# A nanobody interface with RsfS

The starting design is a nanobody modelled against ribosomal silencing factor RsfS, which it meets with all three CDR loops and part of its framework. Structures and effects on binding are computed throughout, so they are presumably sensible estimates, but none is measured.

Target: MRDLAVAALEDAKGQDIQVIDLADRSSFADYMIIVSGTSTRQVKAMSDRLIDNVRAHGIRPLGVEGAREAEWILVDLADVVVHLMLPQTRAFYNLEKLWAAPPASRSLRA

Starting design: QVQLQESGGGLVQAGGSLRLSCAASGSISSVLVMGWYRQAPGKQRELLASINIDGSTAYADSVKDRFTISRDNAKNTVYLQINSLKPEDTAVYYCNSLVVLDSGYQRLYWGQGTQVTVSS

This is the structural model for those sequences.
């Protein structure tokens, strides 16, 4: 699933594709993929291409959220969750930071 | 299903303050991120502030000295304190939230918005 999703996003000219291995830090997915599109139209188009490619391989997304505004689209592929975002939105939320630390470090106070 | 409900909007004179609230309800395991946007008529939606589950915050430069985001984890509620209001702050204010459902799935929701009108 991960490699299929990455290939689809690359084919759709996705910017700055980052794959985060969630390992045991999450119960909702094994991988999170974050990718940027240059406009809301490209974000929507990348989402549609991703969905079409996974369906062509017999996989149905569990959920697609945010497609109307297309500033931030979430595509839930079960083992993989994909966040498609405008660059400024991605930098603002900084989702990568939430998953940077190992689960054990979550109990430590700095 | 999750619902986001904004409240606290209204009519206020320039220089005044409002406290906006956004309450998330439903079968939610955790709220990873909550954010606030605004949209004035004929303008693009503007991302104003966010707060993550770890308490870290981000603000747009246009509002960082006047707006303060906070959250009450016990109530799954985020607040936006908006001070020193100007007529150009007139807009519909929306919240969003990235959540993990009790089912374990990750979902992204938007609220319906609350109107803020600043008169001179």
């Amino acid at each position: 699933m991960r490699d299929l999703a990455v290939a689809a996003l690359e084919d759709a000219k996705g910017q700055d594709i980052q794959v985060i291995d969630l390992a045991d830090r999450s119960s909702f997915a094994d991988y999170m993929i974050i990718v940027s599109g240059t406009s809301t139209r490209q974000v929507k188009a990348m989402s549609d291409r991703l969905i079409d490619n996974v369906r062509a391989h017999g996989i149905r997304p569990l959920g697609v959220e945010g497609a109307r505004e297309a500033e931030w689209i979430l595509v839930d592929l079960a083992d993989v969750v994909v966040h498609l975002m405008l660059p400024q939105t991605r930098a603002f939320y900084n989702l990568e930071k939430l998953w940077a630390a190992p689960p054990a470090s979550r109990s430590l106070r700095a | 299903q999750v619902q986001l409900q904004e409240s606290g909007g209204g009519l206020v004179q320039a220089g005044g303050s409002l406290r906006l609230s956004c309450a998330a309800s439903g079968s939610i395991s955790s709220v990873l991120v909550m954010g606030w946007y605004r949209q004035a008529p004929g303008k693009q939606r503007e991302l104003l502030a966010s707060i993550n589950i770890d308490g870290s915050t981000a603000y747009a430069d246009s509002v960082k000295d006047r707006f303060t985001i906070s959250r009450d984890n016990a109530k799954n509620t985020v607040y936006l304190q908006i001070n020193s209001l100007k007529p150009e702050d007139t807009a519909v204010y929306y919240c969003n939230s990235l959540v993990v459902l009790d089912s374990g799935y990750q979902r992204l929701y938007w609220g319906q918005g609350t109107q803020v009108t600043v008169s001179s």

Numbering is sequential along each chain, and residues belong to the binder unless marked as the target's. CDR1, CDR2 and Leu47 cover a helical patch containing target Phe92, Tyr93, Leu98 and Trp99. CDR3 crosses the strands bearing target Glu65, Trp72, Leu74 and His83.

## CDR2 and the CDR3 strand contacts

What follows from p.Asn52Leu, p.Ala58Gly, p.Tyr59Asn and p.Arg107Met?

Prediction: The mutant greatly underperforms the starting design in silico. Met107 still touches target Glu65 but lacks arginine's salt bridges to target Glu65 and Asp76, while Gly58 only grazes target Phe92. The individual effects cannot be separated.

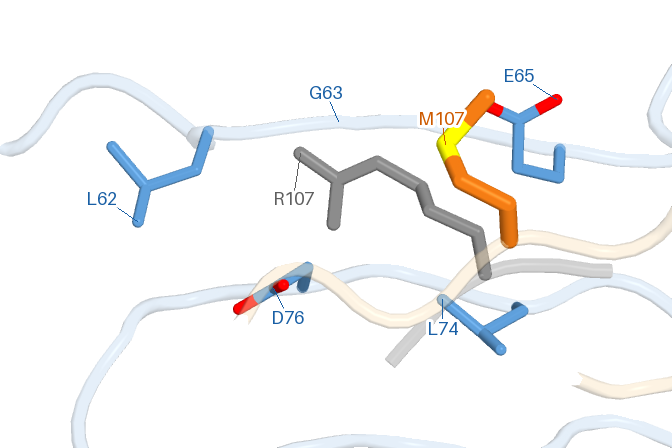
The p.Arg107Met site, with the old side chain gray, the new one orange, and target residues including Glu65 and Asp76 blue. The close-ups each come from a single predicted structure, whose polar contacts are dashed; the description keeps to bonds found in a majority of the models.

How do p.Val33Leu, p.Ser50Lys, p.Arg107Tyr and p.Leu108Ile fare?

Prediction: Modelled binding is sharply reduced, and no reliable pose emerges. Ser50 had rested against target Phe92 and Tyr93, where a long, charged lysine may fit poorly.

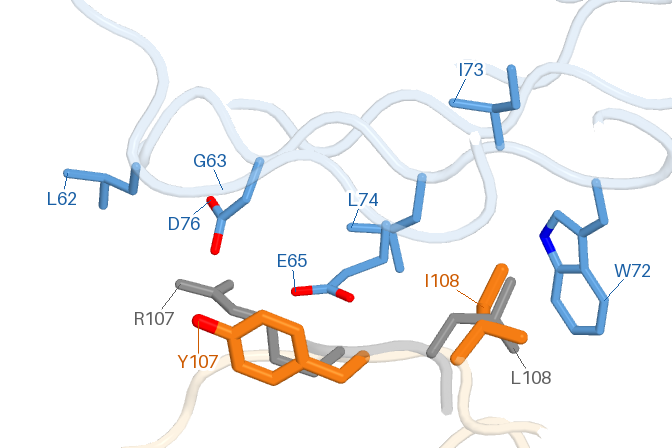
Substitutions p.Leu108Ile and p.Arg107Tyr with target Glu65, Trp72 and Asp76.

What about p.Gly35His, p.Tyr59Phe, p.Leu98Arg and p.Tyr105Ser?

Prediction: This mutant is far less likely to bind, by the model, and its placement is uncertain. Leu98 had nestled against target Trp72, His83 and Leu95, so arginine may bury a charge in largely nonpolar surroundings.

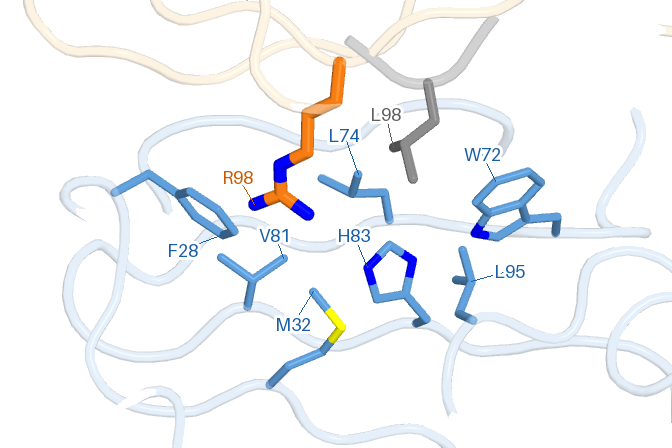
Substitution p.Leu98Arg with target Trp72, His83 and Leu95.

What happens with p.Ser56Asp, p.Ala58Asn, p.Gln106Tyr and p.Arg107Ser?

Prediction: The mutant outperforms the start in silico and becomes the running best, carrying all four substitutions forward. Tyr106 keeps glutamine's hydrogen bond to target His83 and its contacts with target Phe28, Leu74 and Val81, while adding packing against target Met32 and His83. Asn58 hydrogen-bonds to the backbone of target Phe92, and Asp56 stays marginal. These gains plausibly outweigh losing Arg107's salt bridges.

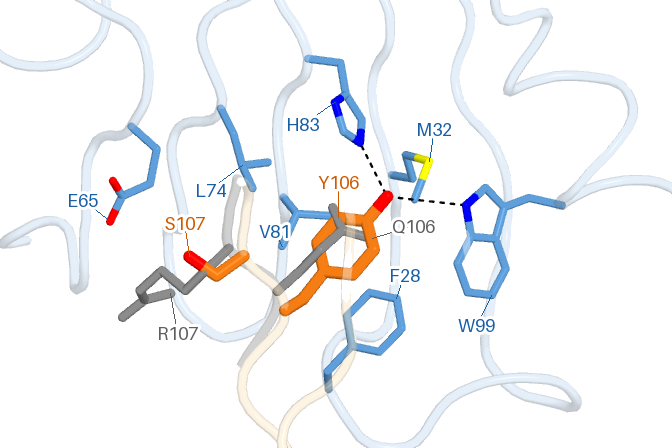
Substitutions p.Gln106Tyr and p.Arg107Ser with target Phe28, Met32, Glu65 and His83.

## CDR1 and the helical patch

What do p.Gly35Leu and p.Gly104Lys do?

Prediction: The modelled interface deteriorates severely. Leu35 reaches target Phe92 and Tyr93, and Lys104 meets target Ser27, but Tyr37 loses its hydrogen bonds to target Glu71 and Tyr93. Bulk replacing glycine may displace neighbouring contacts.

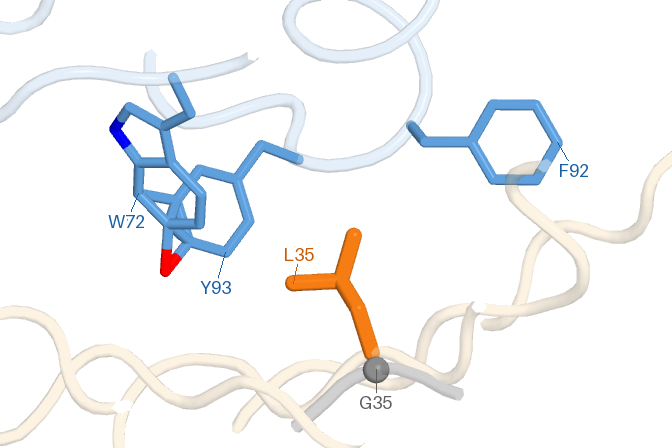
Substitution p.Gly35Leu with target Trp72, Phe92 and Tyr93.

How does pairing p.Val33Ile with p.Met34Trp turn out?

Prediction: Computed binding is improved, and both join the running best. Valine had contacted target Tyr93; the slightly longer isoleucine also reaches target Leu95 and Leu98, apparently filling out this hydrophobic patch. Trp34 merely brushes target Tyr93, though it could contribute indirectly.

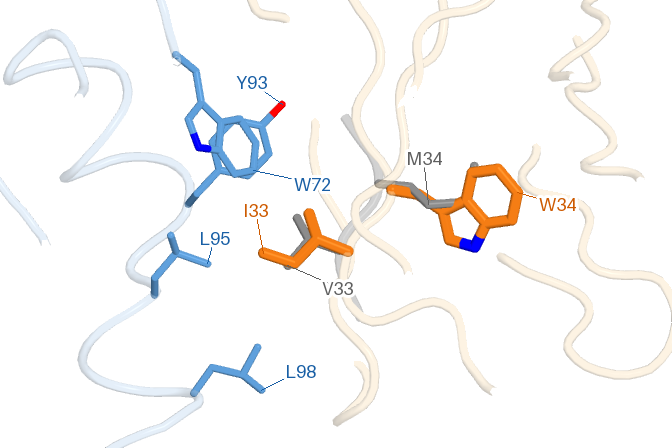
Substitutions p.Val33Ile and p.Met34Trp with target Tyr93, Leu95 and Leu98.

What if p.Gly35Leu accompanies p.Asp54Ser?

Prediction: Binding is much less likely, by the model. Leu35 again meets target Phe92 and Tyr93, and this time Ser50 loses contact with the latter. Position 54 stays peripheral, so crowding at 35 is the likelier explanation.

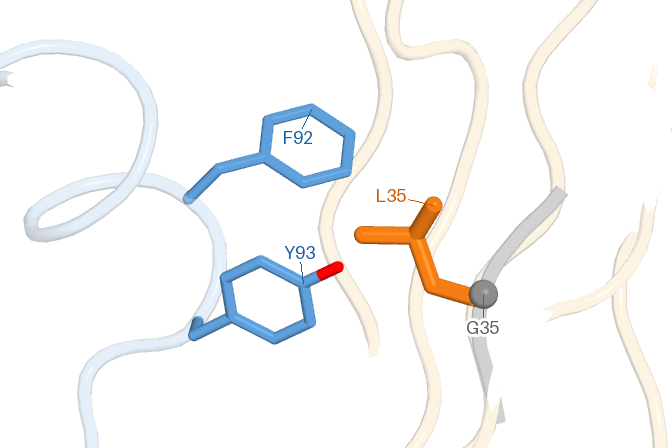
Substitution p.Gly35Leu with target Phe92 and Tyr93.

## The CDR3 packing site and the surrounding loops

What comes of p.Asp54Glu and p.Tyr106Val?

Prediction: The mutant underperforms in silico. Although Glu54 gains contact with target Leu98, Val106 no longer reaches target Met32 or His83. Valine preserves some nonpolar packing but lacks tyrosine's length and hydrogen-bonding hydroxyl.

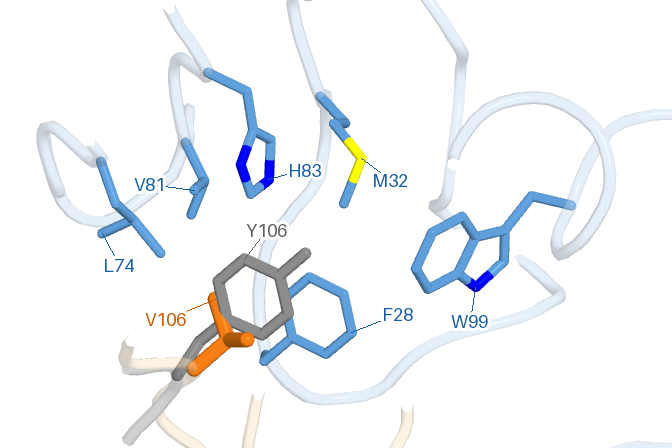
Substitution p.Tyr106Val with target Phe28, Met32 and His83.

How does the design respond to p.Asp56Tyr, p.Asn58Phe, p.Leu98Tyr and p.Tyr105Val?

Prediction: Expected binding falls steeply, leaving no dependable pose. Phenylalanine's side chain cannot reproduce Asn58's hydrogen bond, and Tyr98 may be too bulky beside target Trp72 and His83.

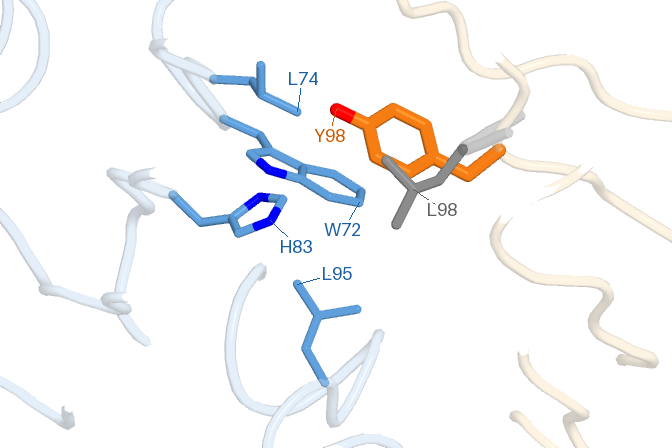
Substitution p.Leu98Tyr with target Trp72, Leu74 and His83.

What is the effect of p.Leu32Lys and p.Ser50Asp?

Prediction: The mutant underperforms heavily in silico and cannot be placed with confidence. Both substitutions put charge where neutral residues had met aromatic rings: target Trp99 for Leu32, and target Phe92 and Tyr93 for Ser50. Stripping water from those charges could be costly.

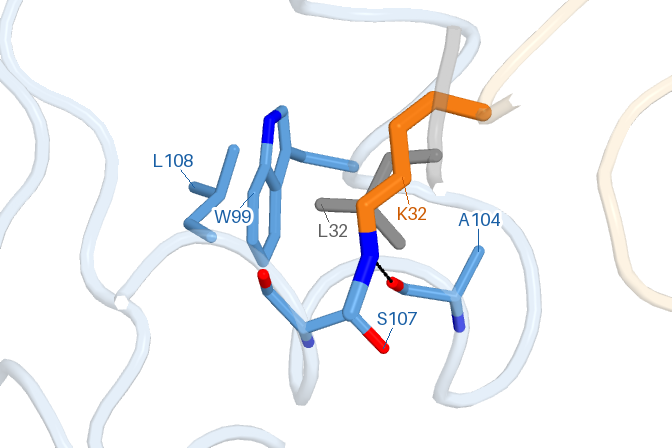
Substitution p.Leu32Lys with target Trp99 and Ala104.

Where do p.Tyr105Ser and p.Tyr106Arg lead?

Prediction: The modelled interface deteriorates markedly. Arg106 lies against target Phe28 and Ala29, giving up tyrosine's strand contacts, while Ser105 loses the hydrogen bond to the backbone of target Leu62. A flexible cation seems a poor replacement for the ring at 106.

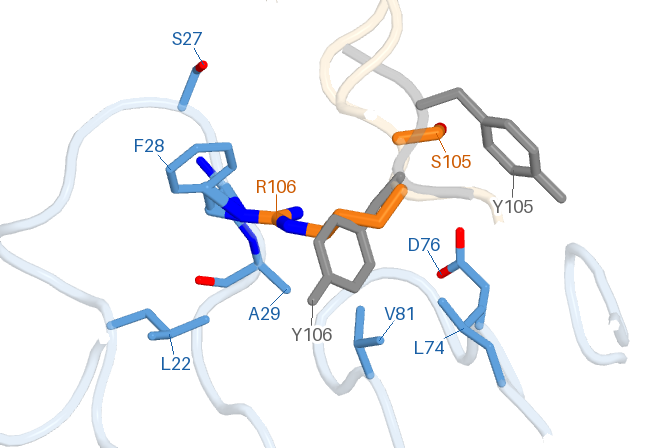
Substitutions p.Tyr106Arg and p.Tyr105Ser with target Phe28, Ala29 and Asp76.

And p.Ile33Tyr with p.Tyr106Lys?

Prediction: By the model, binding is far less likely, with no trustworthy pose. Tyr33 may overfill the space beside target Tyr93, while Lys106 removes the ring that had lain against target Phe28 and His83.

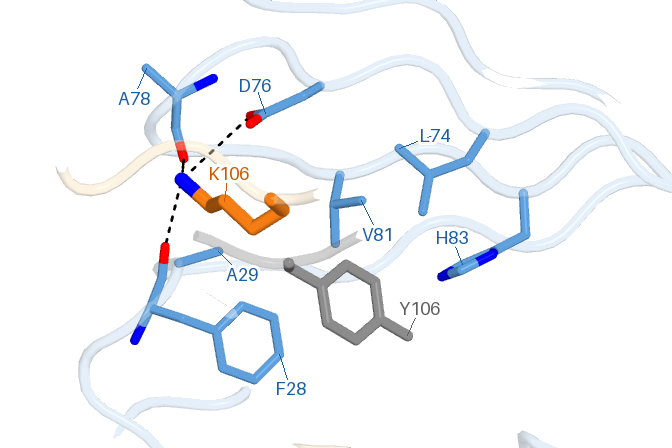
Substitution p.Tyr106Lys with target Phe28, Asp76 and His83.

## CDR2 and the interface rim

What results from p.Asp56Glu, p.Asn58Lys, p.Asn96Ser and p.Tyr105Asn?

Prediction: Computed binding is greatly reduced. Glu56 gains a salt bridge to target Lys97, and Lys58 bonds to the target backbone at Ala91 instead of Phe92. However, Ser96 loses the hydrogen bond to target Tyr93, and Asn105 makes no lasting contact. The new charge pair apparently cannot compensate.

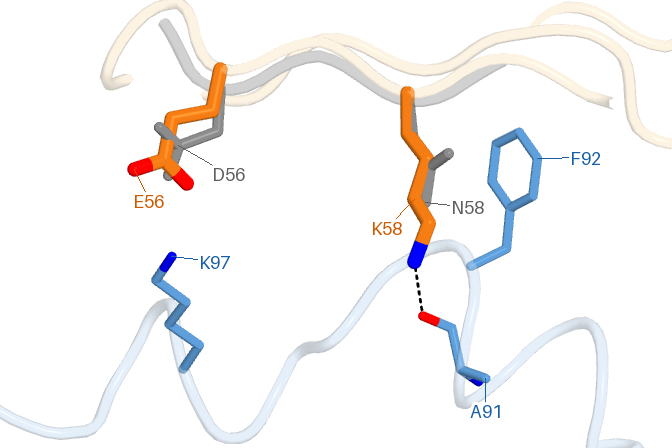
Substitutions p.Asn58Lys and p.Asp56Glu with target Ala91, Phe92 and Lys97.

How do p.Ser50Arg and p.Tyr59Leu compare with the running best?

Prediction: The mutant underperforms by a wide margin in silico, and its pose is unresolved. As with lysine and aspartate, arginine at 50 may bring unwelcome charge against target Phe92 and Tyr93.

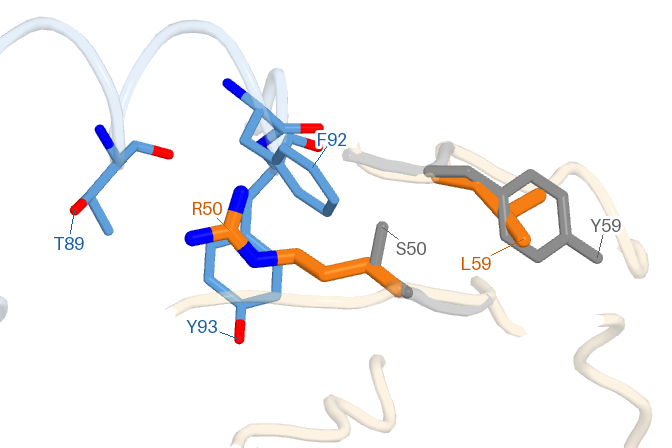
Substitutions p.Ser50Arg and p.Tyr59Leu, laid onto the earlier design's pose, with target Thr89, Phe92 and Tyr93.

## CDR3 and CDR1 across strands and helices

What do p.Asp54Arg and p.Tyr106Lys bring?

Prediction: Modelled binding drops sharply. Arg54 touches target Leu98, and Lys106 forms a salt bridge with target Asp76 plus hydrogen bonds to the target backbone. It nevertheless loses target Met32 and His83, suggesting that added polar contacts do not replace tyrosine's fit.

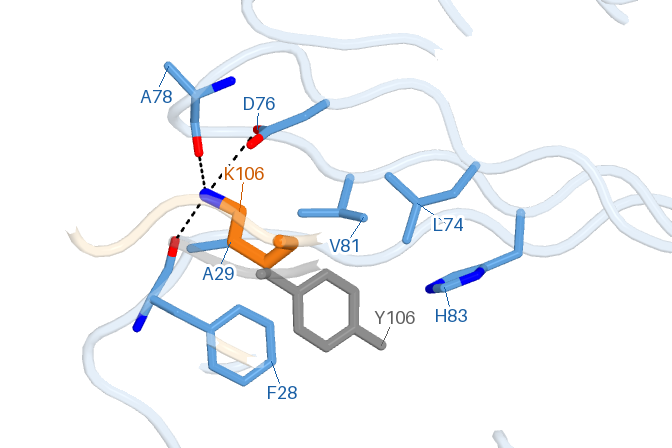
Substitution p.Tyr106Lys with target Phe28, Asp76 and Ala78.

What about p.Asp56Asn, p.Asn96Asp, p.Leu98Phe and p.Leu108Phe?

Prediction: The modelled interface deteriorates greatly. Both phenylalanines touch more of the target, yet Tyr37 loses its hydrogen bond to target Tyr93, Arg45 leaves target Glu69, and Val100 leaves target Phe28. The larger rings may shift how the binder sits; Asp96's charge could also matter.

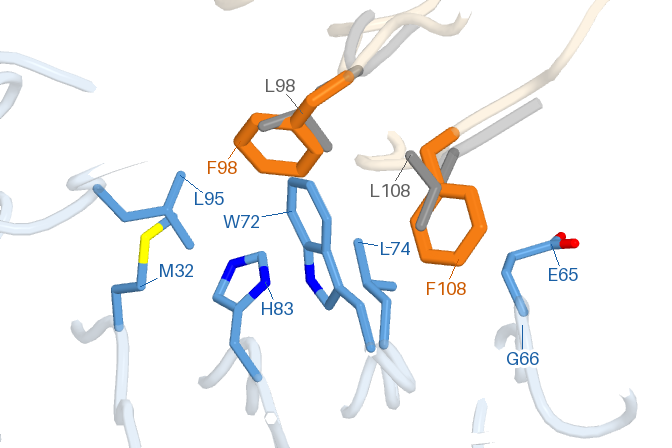
Substitutions p.Leu98Phe and p.Leu108Phe with target Glu65, Trp72 and Leu74.

What happens with p.Leu32Ile and p.Tyr105Thr?

Prediction: The mutant is more likely to bind, by the model, and becomes the running best. Ile32 stays against target Trp99, which now also hydrogen-bonds to Tyr106. Thr105 gives up target Leu62, so that contact appears dispensable. Either substitution might help Tyr106 settle.

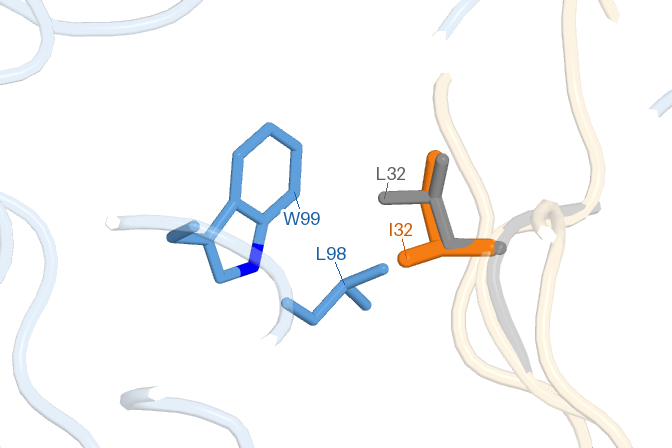
Substitution p.Leu32Ile with target Leu98 and Trp99.

How do p.Ile32Leu, p.Gly104Glu, p.Tyr106Arg and p.Ser107Gly fare?

Prediction: Expected binding is strongly reduced. Arg106 retains some packing but loses the hydrogen bonds to target His83 and Trp99, and Leu32 only skims the latter. Positions 104 and 107 remain marginal, which again suggests that Tyr106 matters.

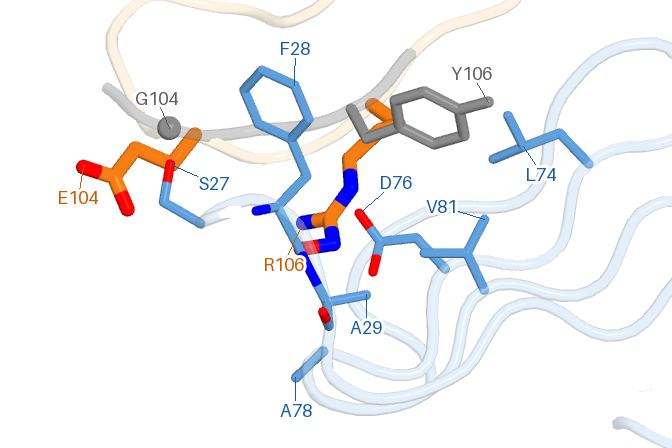
Substitutions p.Tyr106Arg and p.Gly104Glu with target Ser27, Phe28 and Leu74.

## The whole interface

The overall best design carries p.Leu32Ile, p.Val33Ile, p.Met34Trp, p.Ser56Asp, p.Ala58Asn, p.Tyr105Thr, p.Gln106Tyr and p.Arg107Ser. It far outperforms the start in silico, with a confidently predicted interface.

Final design: QVQLQESGGGLVQAGGSLRLSCAASGSISSVIIWGWYRQAPGKQRELLASINIDGDTNYADSVKDRFTISRDNAKNTVYLQINSLKPEDTAVYYCNSLVVLDSGTYSLYWGQGTQVTVSS

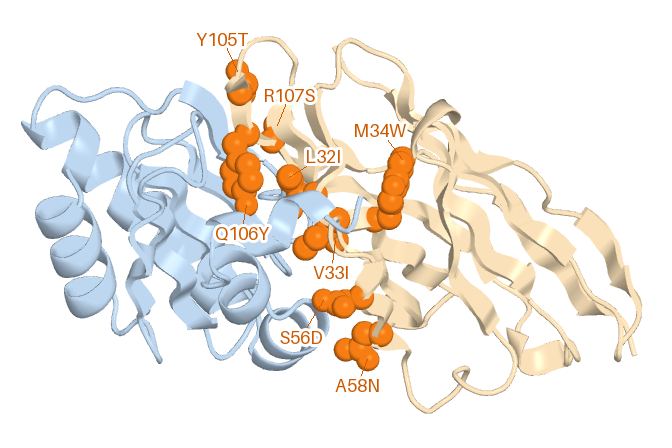
The final complex, with the target pale blue, the binder pale orange and side chains differing from the start as orange spheres.

Because substitutions come in groups, preferences at single positions are inferences. Over the strands, the predictions favor tyrosine at 106, combining packing against target Phe28, Met32, Leu74 and Val81 with hydrogen bonds to target His83 and Trp99. They also favor leucines at 98 and 108 beside target Trp72.

On the helical patch, they favor isoleucines at 32 and 33, with Leu47 against target Phe92 and Tyr93. Neutral polar side chains supply hydrogen bonds: Tyr37 and Asn96 to target Tyr93, and Asn58 to the backbone of target Phe92. The final model's salt bridges join Arg45 to target Glu71 and Asp54 to target Arg106.

The predictions argue against bulk at 35, charge at 32, 50 or 106, and charged or aromatic replacements at 98. They favor snug nonpolar packing that leaves the hydrogen bonds to target His83 and Tyr93 intact.